Exploring a minibinder interface with elongation factor 1-beta

The target is elongation factor 1-beta from a Heimdallarchaeota archaeon: MSNVLSILKVIPTSPEANREELLAKAKGELSEGLEIEILKYEEEPLFFGLVAMKLFVKTVDSDEGSEVLQTFEQRLIDVEEIDNCEVELQTIIDY

The starting design is an 86-residue minibinder: SNAYRDRRLPVREDGEMEAVRTRPSEEMAEEFARLARERAREPVEIEVRPASEFGEEAGPHFILFFGGDEAVQRAIDAAVEALLNR

Backbone model:
Amino acid sequence: MSNVLSILKVIPTSPEANREELLAKAKGELSEGLEIEILKYEEEPLFFGLVAMKLFVKTVDSDEGSEVLQTFEQRLIDVEEIDNCEVELQTIIDY
Amino acid sequence: SNAYRDRRLPVREDGEMEAVRTRPSEEMAEEFARLARERAREPVEIEVRPASEFGEEAGPHFILFFGGDEAVQRAIDAAVEALLNR
């Protein structure tokens, strides 16, 4: 069964956003009921203290998996402290 | 149909092609390509091309892999492993 790796670049609205709380939210309520796995978290400093959150996520390589990812992205964007969510890389993986 | 696979690029005349999408930066595409080249154990040709060359809007880049299907997949998996373990 093939899976898809997606790297999501999540940009908070301000440098003061609590990225630890946002990550916990992503792992908990935002992923609730979704067949999605967060494999890794990285931070990327941008400008003036703003820090991007990179989420490495795995979904099933199927229409259902694509819909799961879209739902997860929308849940992220709907968080008040999140300004933007973009897919930085997306590829099929065998694990 | 599978939305992840519906955006396949045309096959080059002399072989099969697999594309990895990147957004928004060329830097991610170049880094993934570098990791894949570094980790590939079988002949695989890897090119980074802007998606605009293939009729898409500016912004994303494609990383094109040319080689046998399994060799290409092993190179991609190795690059992913490198990203996950850095």

The site centres on the target strand from Glu86 to Ile93 and the tail that follows, Asp94 and Tyr95. Other target strands supply hydrophobic Leu5, Leu39 and Phe56 and charged Lys40 and Glu42, while Asp61 and Asp63 form an acidic patch.

Every structure and outcome here comes from computation, with nothing measured in the laboratory. Each variant is built on, and compared with, the best design so far, called the incumbent. All replacements are in the binder.

Q: What happens with tyrosine in place of Arg21 and alanine in place of Leu84?

A: The variant comes out far behind in the prediction, with no reliable placement on the target. Binder Arg21 only grazes the site, whereas Leu84 rests against target Leu39, Lys40 and Phe56. Alanine probably leaves that patch underfilled, though either replacement could be responsible.

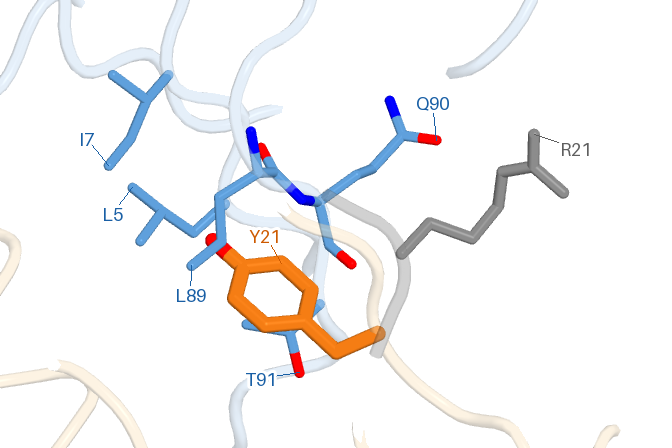
Tyrosine in place of Arg21 is overlaid on the incumbent's pose near target Leu89 and Gln90, with the old side chain gray, the new one orange and target residues blue. Throughout, dashed lines are the polar contacts of just the one model drawn; the description keeps to bonds found in a majority of the models.

Q: How about lysine in place of Arg21 and tyrosine in place of Arg86?

A: This pair comes out behind. Binder Arg86 makes a salt bridge with target Glu42 and a backbone hydrogen bond to target Lys40, while tyrosine merely brushes Lys40. Position 21 makes little contact either way, so the lost polar links are the likelier cause.

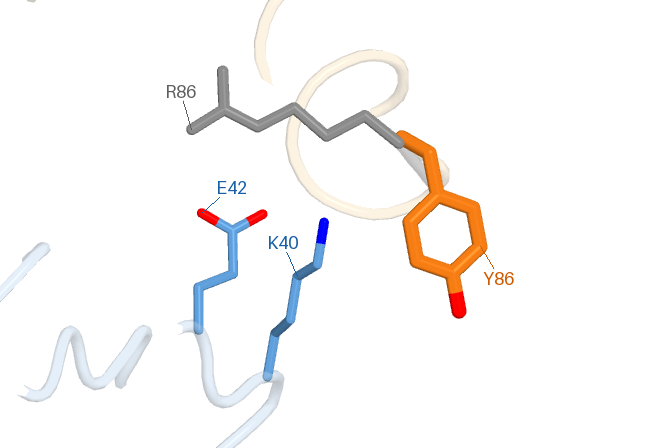
Tyrosine in place of Arg86 appears with target Lys40 and Glu42.

Q: What of tryptophan in place of Arg21, asparagine in place of Phe32 and phenylalanine in place of Glu81?

A: The prediction puts it far behind and settles on no dependable complex. Of the original residues, only binder Phe32 sits firmly on the target, at Leu89. Small, polar asparagine plausibly gives up that hydrophobic cover.

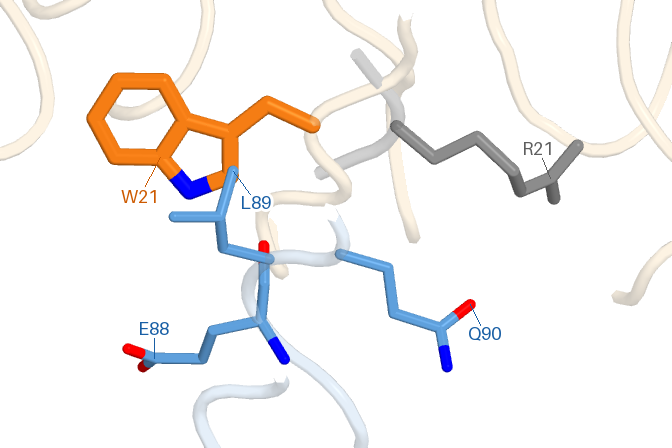
Tryptophan in place of Arg21 appears with target Glu88, Leu89 and Gln90.

Q: And isoleucine in place of Glu81, aspartate in place of Leu84 and tryptophan in place of Asn85?

A: This variant also comes out far behind, its position uncertain. Binder Glu81 and Asn85 are peripheral, so suspicion falls on Asp84, which would bring a charge to target Leu39 and Phe56.

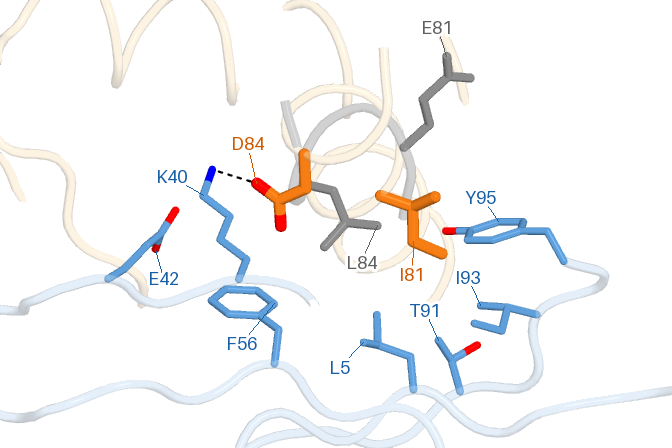
Aspartate in place of Leu84 and isoleucine in place of Glu81 are shown with target Lys40, Phe56 and Tyr95.

Q: What follows from threonine in place of Ser25 and tyrosine in place of His61?

A: The variant comes out ahead in the prediction and becomes the incumbent, so both replacements carry forward. Neither new residue holds a consistent contact with the target, and binder Met28 stops packing against target Glu88. The contacts do not explain the gain.

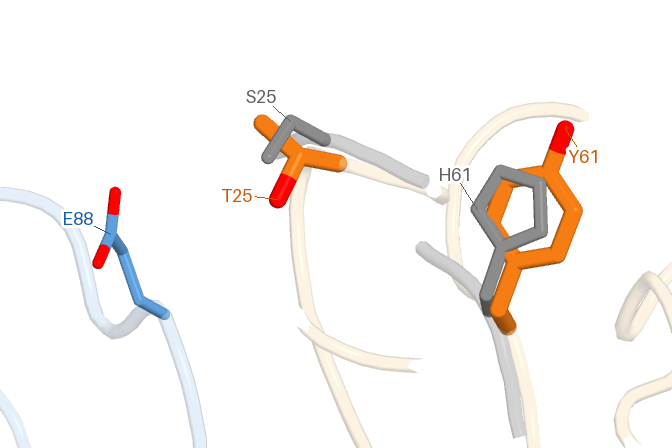
Threonine in place of Ser25 and tyrosine in place of His61 are shown with target Glu88.

Q: How does the design fare with threonine in place of Asp77, methionine in place of Glu81 and tyrosine in place of Arg86?

A: It falls far behind and cannot be placed reliably. In the incumbent, binder Asp77 hydrogen-bonds to the backbone of target Asp94 and lies against Tyr95, while binder Arg86 pairs with target Glu42. Disturbing both polar attachments may be too much.

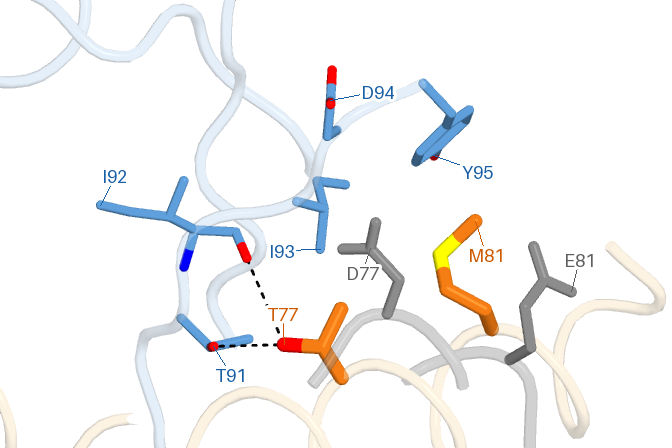
Threonine in place of Asp77 and methionine in place of Glu81 appear with target Asp94 and Tyr95.

Q: What about threonine in place of Val20, alanine in place of Val80 and phenylalanine in place of Leu84?

A: Together they come out far behind. Binder Val80 nestles against target Leu5 and Ile93, which the shorter alanine scarcely reaches. Binder position 20 also loses target Leu89, and position 84 loses target Phe56. Thinner hydrophobic packing across the site is a reasonable explanation.

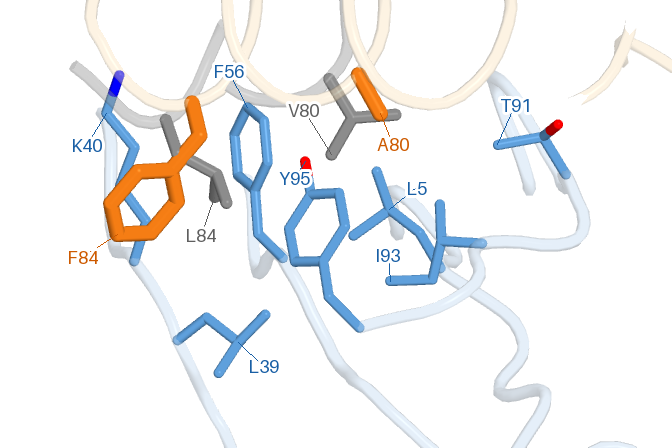
Phenylalanine in place of Leu84 and alanine in place of Val80 appear with target Leu5, Phe56 and Ile93.

Q: What happens with alanine in place of Pro24, phenylalanine in place of Leu64 and asparagine in place of Asp77?

A: This set comes out ahead in the prediction, and all three replacements pass into the new incumbent. Binder Ala24 packs against target Leu89, where proline only skims Glu86 and Glu88. Binder Asn77 hydrogen-bonds to target Asp94 and stays against Tyr95, without setting two negative charges side by side. Binder Phe64 has no lasting target contact.

Elsewhere, binder Ser1 and Asn2 gain backbone hydrogen bonds to target Asp63, and binder Phe32 reaches target Thr91, though binder Asn2 leaves target Ser62. Relief of repulsion and a strand freed from proline could both help, but their effects are not separated.

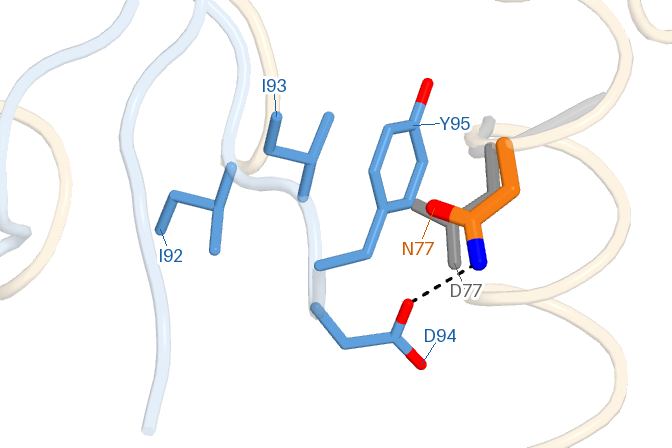
Asparagine in place of Asp77 is shown with target Asp94 and Tyr95.

Q: How about phenylalanine in place of Tyr4 and histidine in place of Arg23?

A: The variant comes out behind, although the local contacts survive. Binder Phe4 still lies on target Gln90 and Ile92, and binder His23 keeps the backbone pairing with Gln90 while adding a hydrogen bond. The cost may lie further off: binder Ser1 and Asn2 release target Asp63, and binder Arg21 loses its backbone pairing with target Ile92.

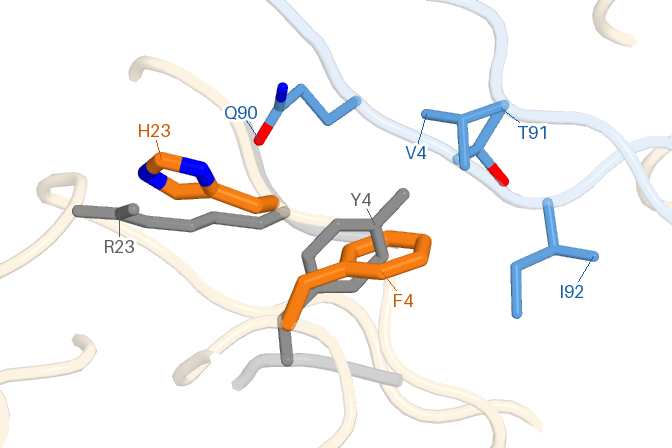
Phenylalanine in place of Tyr4 and histidine in place of Arg23 appear with target Gln90 and Ile92.

Q: And asparagine in place of Arg5 with valine in place of Arg23?

A: The prediction leaves this pair far behind. Binder Asn5 lacks arginine's salt bridge to target Asp61, and binder Val23 trades backbone pairing with target Gln90 for packing on Leu89. The binder's first residues also lose contacts with target Asp63 and Gln90. New hydrogen bonds from binder Arg21 and Ala24 to the target strand apparently fail to compensate.

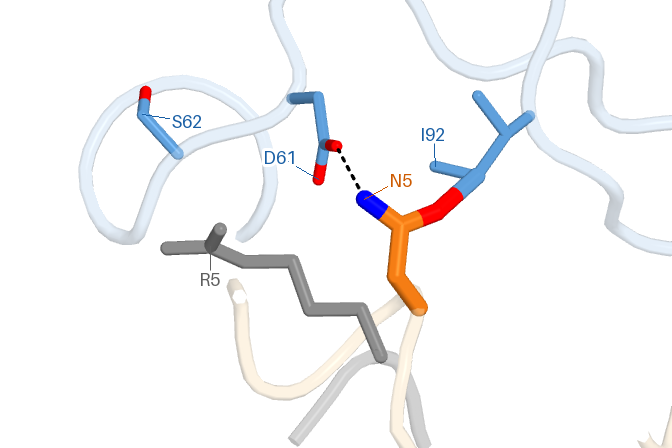
Asparagine in place of Arg5 appears with target Asp61, Ser62 and Ile92.

Q: What of tryptophan in place of Tyr4, leucine in place of Asn77 and valine in place of Glu81?

A: It comes out far behind, without a trustworthy arrangement of the two chains. Leucine's side chain cannot reproduce the hydrogen bond from binder Asn77 to target Asp94, and tryptophan may fit poorly against target Gln90 and Ile92.

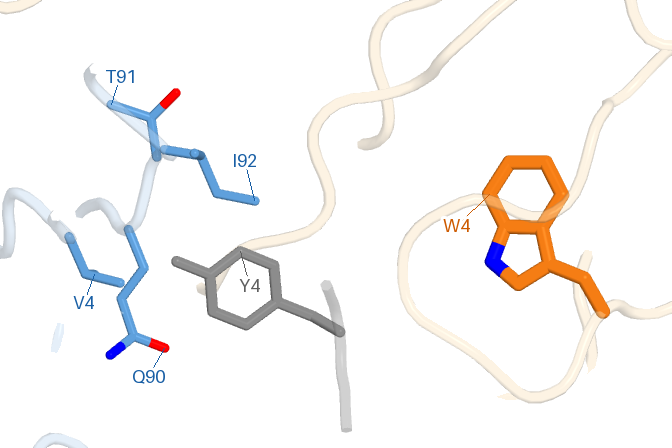
Tryptophan in place of Tyr4 is overlaid on the incumbent's pose near target Gln90 and Ile92.

Q: What does phenylalanine in place of both Tyr4 and Leu84 do?

A: The variant comes out about level, and the incumbent stays. Binder Phe84 keeps target Lys40 and Phe56 and adds Leu5 and Leu39, while binder Phe4 and Arg5 gain backbone hydrogen bonds to target Asp61. Lost contacts with target Asp63, Tyr95 and Lys40 elsewhere may offset this. Since Phe84 is tolerated here, its earlier companions Thr20 and Ala80 look more to blame for that setback.

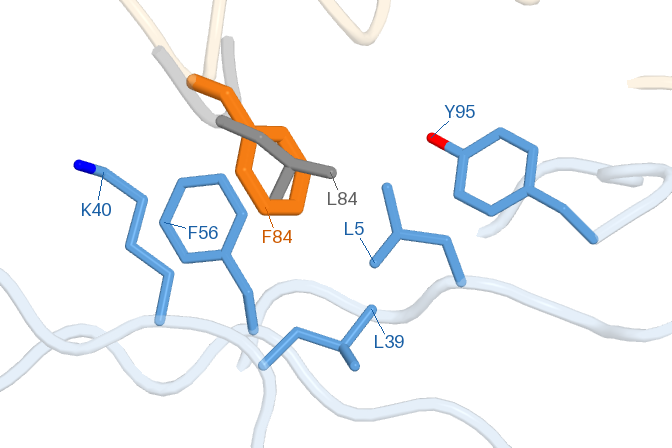
Phenylalanine in place of Leu84 is shown with target Leu5, Leu39, Lys40 and Phe56.

Q: How about histidine in place of Thr22, glutamine in place of Phe32 and tryptophan in place of Gln73?

A: Far behind is where it lands, with its docking unresolved. In the incumbent, binder Thr22 hydrogen-bonds to target Thr91, binder Phe32 covers target Leu89 and Thr91, and binder Gln73 hydrogen-bonds to the backbone of target Ile92. Disrupting any of these could matter.

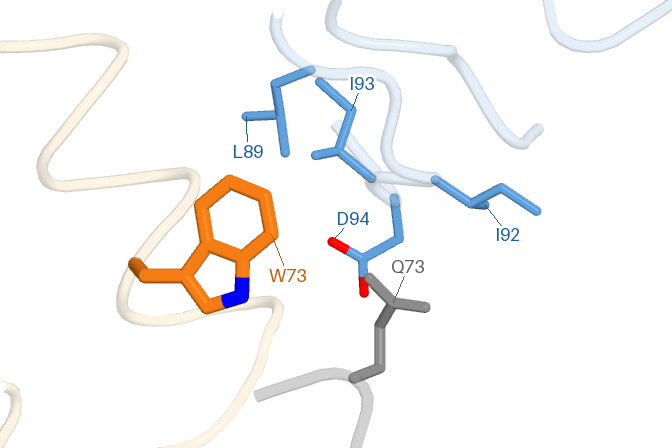
Tryptophan in place of Gln73 is overlaid on the incumbent's pose near target Ile92 and Asp94.

Q: What follows from glycine in place of Ala24, tyrosine in place of Gln73 and aspartate in place of Leu84?

A: The variant comes out far behind, and no convincing complex emerges. Glycine has no side chain to offer target Leu89, tyrosine may miss glutamine's hydrogen bond to target Ile92, and aspartate would again put charge beside target Phe56.

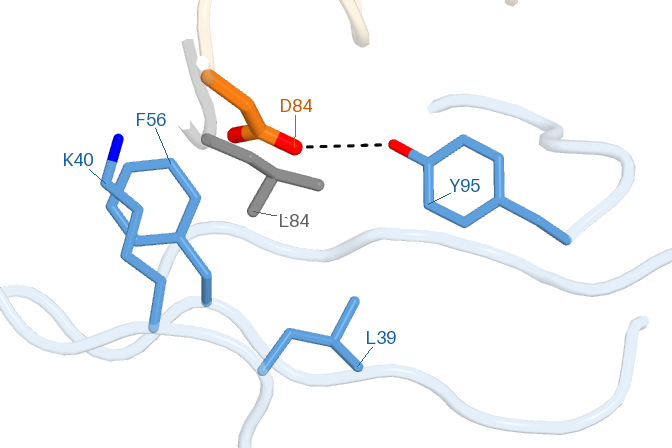
Aspartate in place of Leu84 appears with target Leu39, Lys40 and Phe56.

Q: And arginine in place of Ser1, leucine in place of Thr22 and phenylalanine in place of Ala24?

A: These come out far behind in the prediction. Binder Leu22 and Phe24 still meet target Thr91 and Leu89, but hydrogen bonds disappear from binder positions 1, 21 and 22 to target Asp63, Ile92 and Thr91, respectively. Added bulk seems a poor substitute for those bonds.

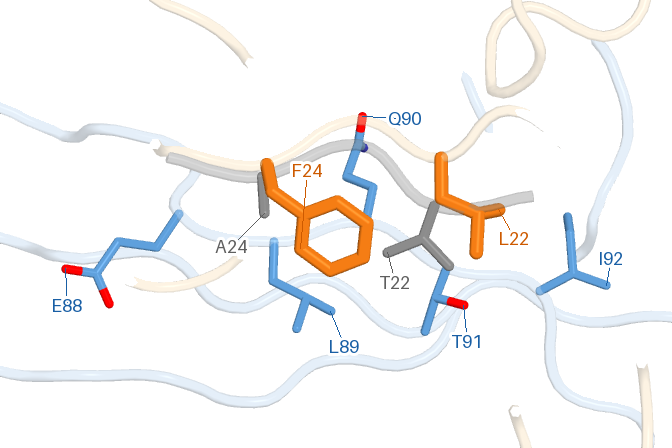
Leucine in place of Thr22 and phenylalanine in place of Ala24 appear with target Leu89 and Thr91.

Q: What happens with alanine in place of Thr25 and glutamate in place of Val80?

A: The prediction places this variant far behind. Binder Ala25 keeps the backbone pairing with target Glu88 but loses threonine's packing. Binder Glu80 lies against target Leu5, Thr91 and Ile93, probably at the price of burying a charge. Binder Gln73 and Asn77 also lose their packing on the target's tail.

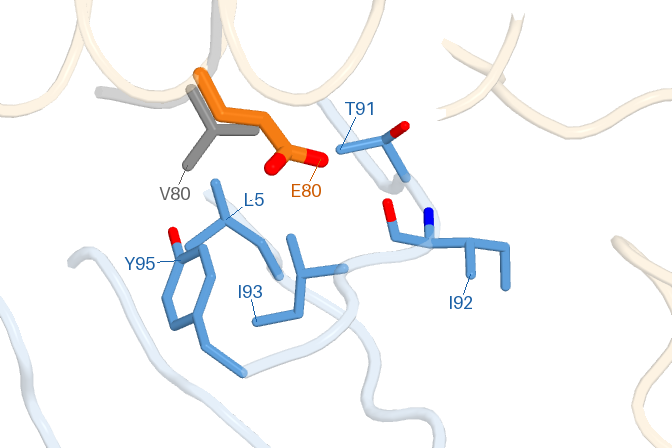
Glutamate in place of Val80 is shown with target Leu5, Thr91 and Ile93.

The best design overall carries Ala24, Thr25, Tyr61, Phe64 and Asn77. It comes out far ahead of the start in the prediction, with a confidently modelled interface: SNAYRDRRLPVREDGEMEAVRTRATEEMAEEFARLARERAREPVEIEVRPASEFGEEAGPYFIFFFGGDEAVQRAINAAVEALLNR

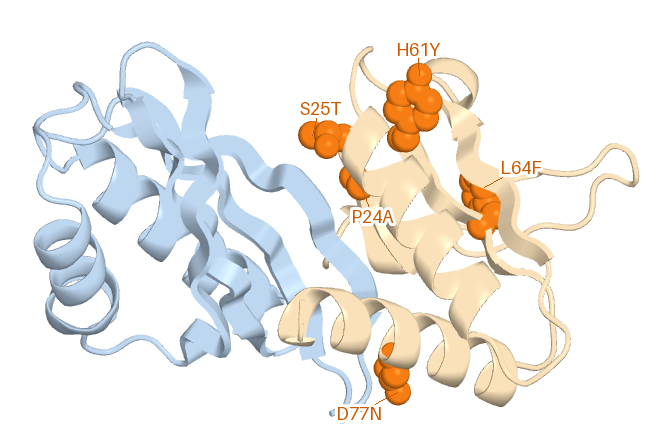
The whole final complex shows the target in pale blue and the binder in pale orange, with side chains that differ from the start as orange spheres.

What this target wants must be inferred from replacements made in groups. The predictions favor a binder strand whose positions 21, 23 and 25 pair, backbone to backbone, with target Ile92, Gln90 and Glu88. Along it they favor hydrogen-bonding threonine at 22 and small alanine at 24, with binder Met28 and Phe32 covering target Leu89.

On the binder's second helix, they favor neutral amides at 73 and 77 facing target Ile92 and Asp94, valine at 80 against target Leu5 and Ile93, and leucine, or perhaps phenylalanine, at 84 against target Phe56. Near the binder's ends, Arg5 and Arg86 complement target Asp61 and Glu42, and Tyr4 rests on target Gln90 and Ile92. The predictions favor keeping those salt bridges and the backbone bonds to target Asp63, while avoiding alanine or acidic residues at binder positions 80 and 84, polar residues at 32 and bulky ones at 22 and 24.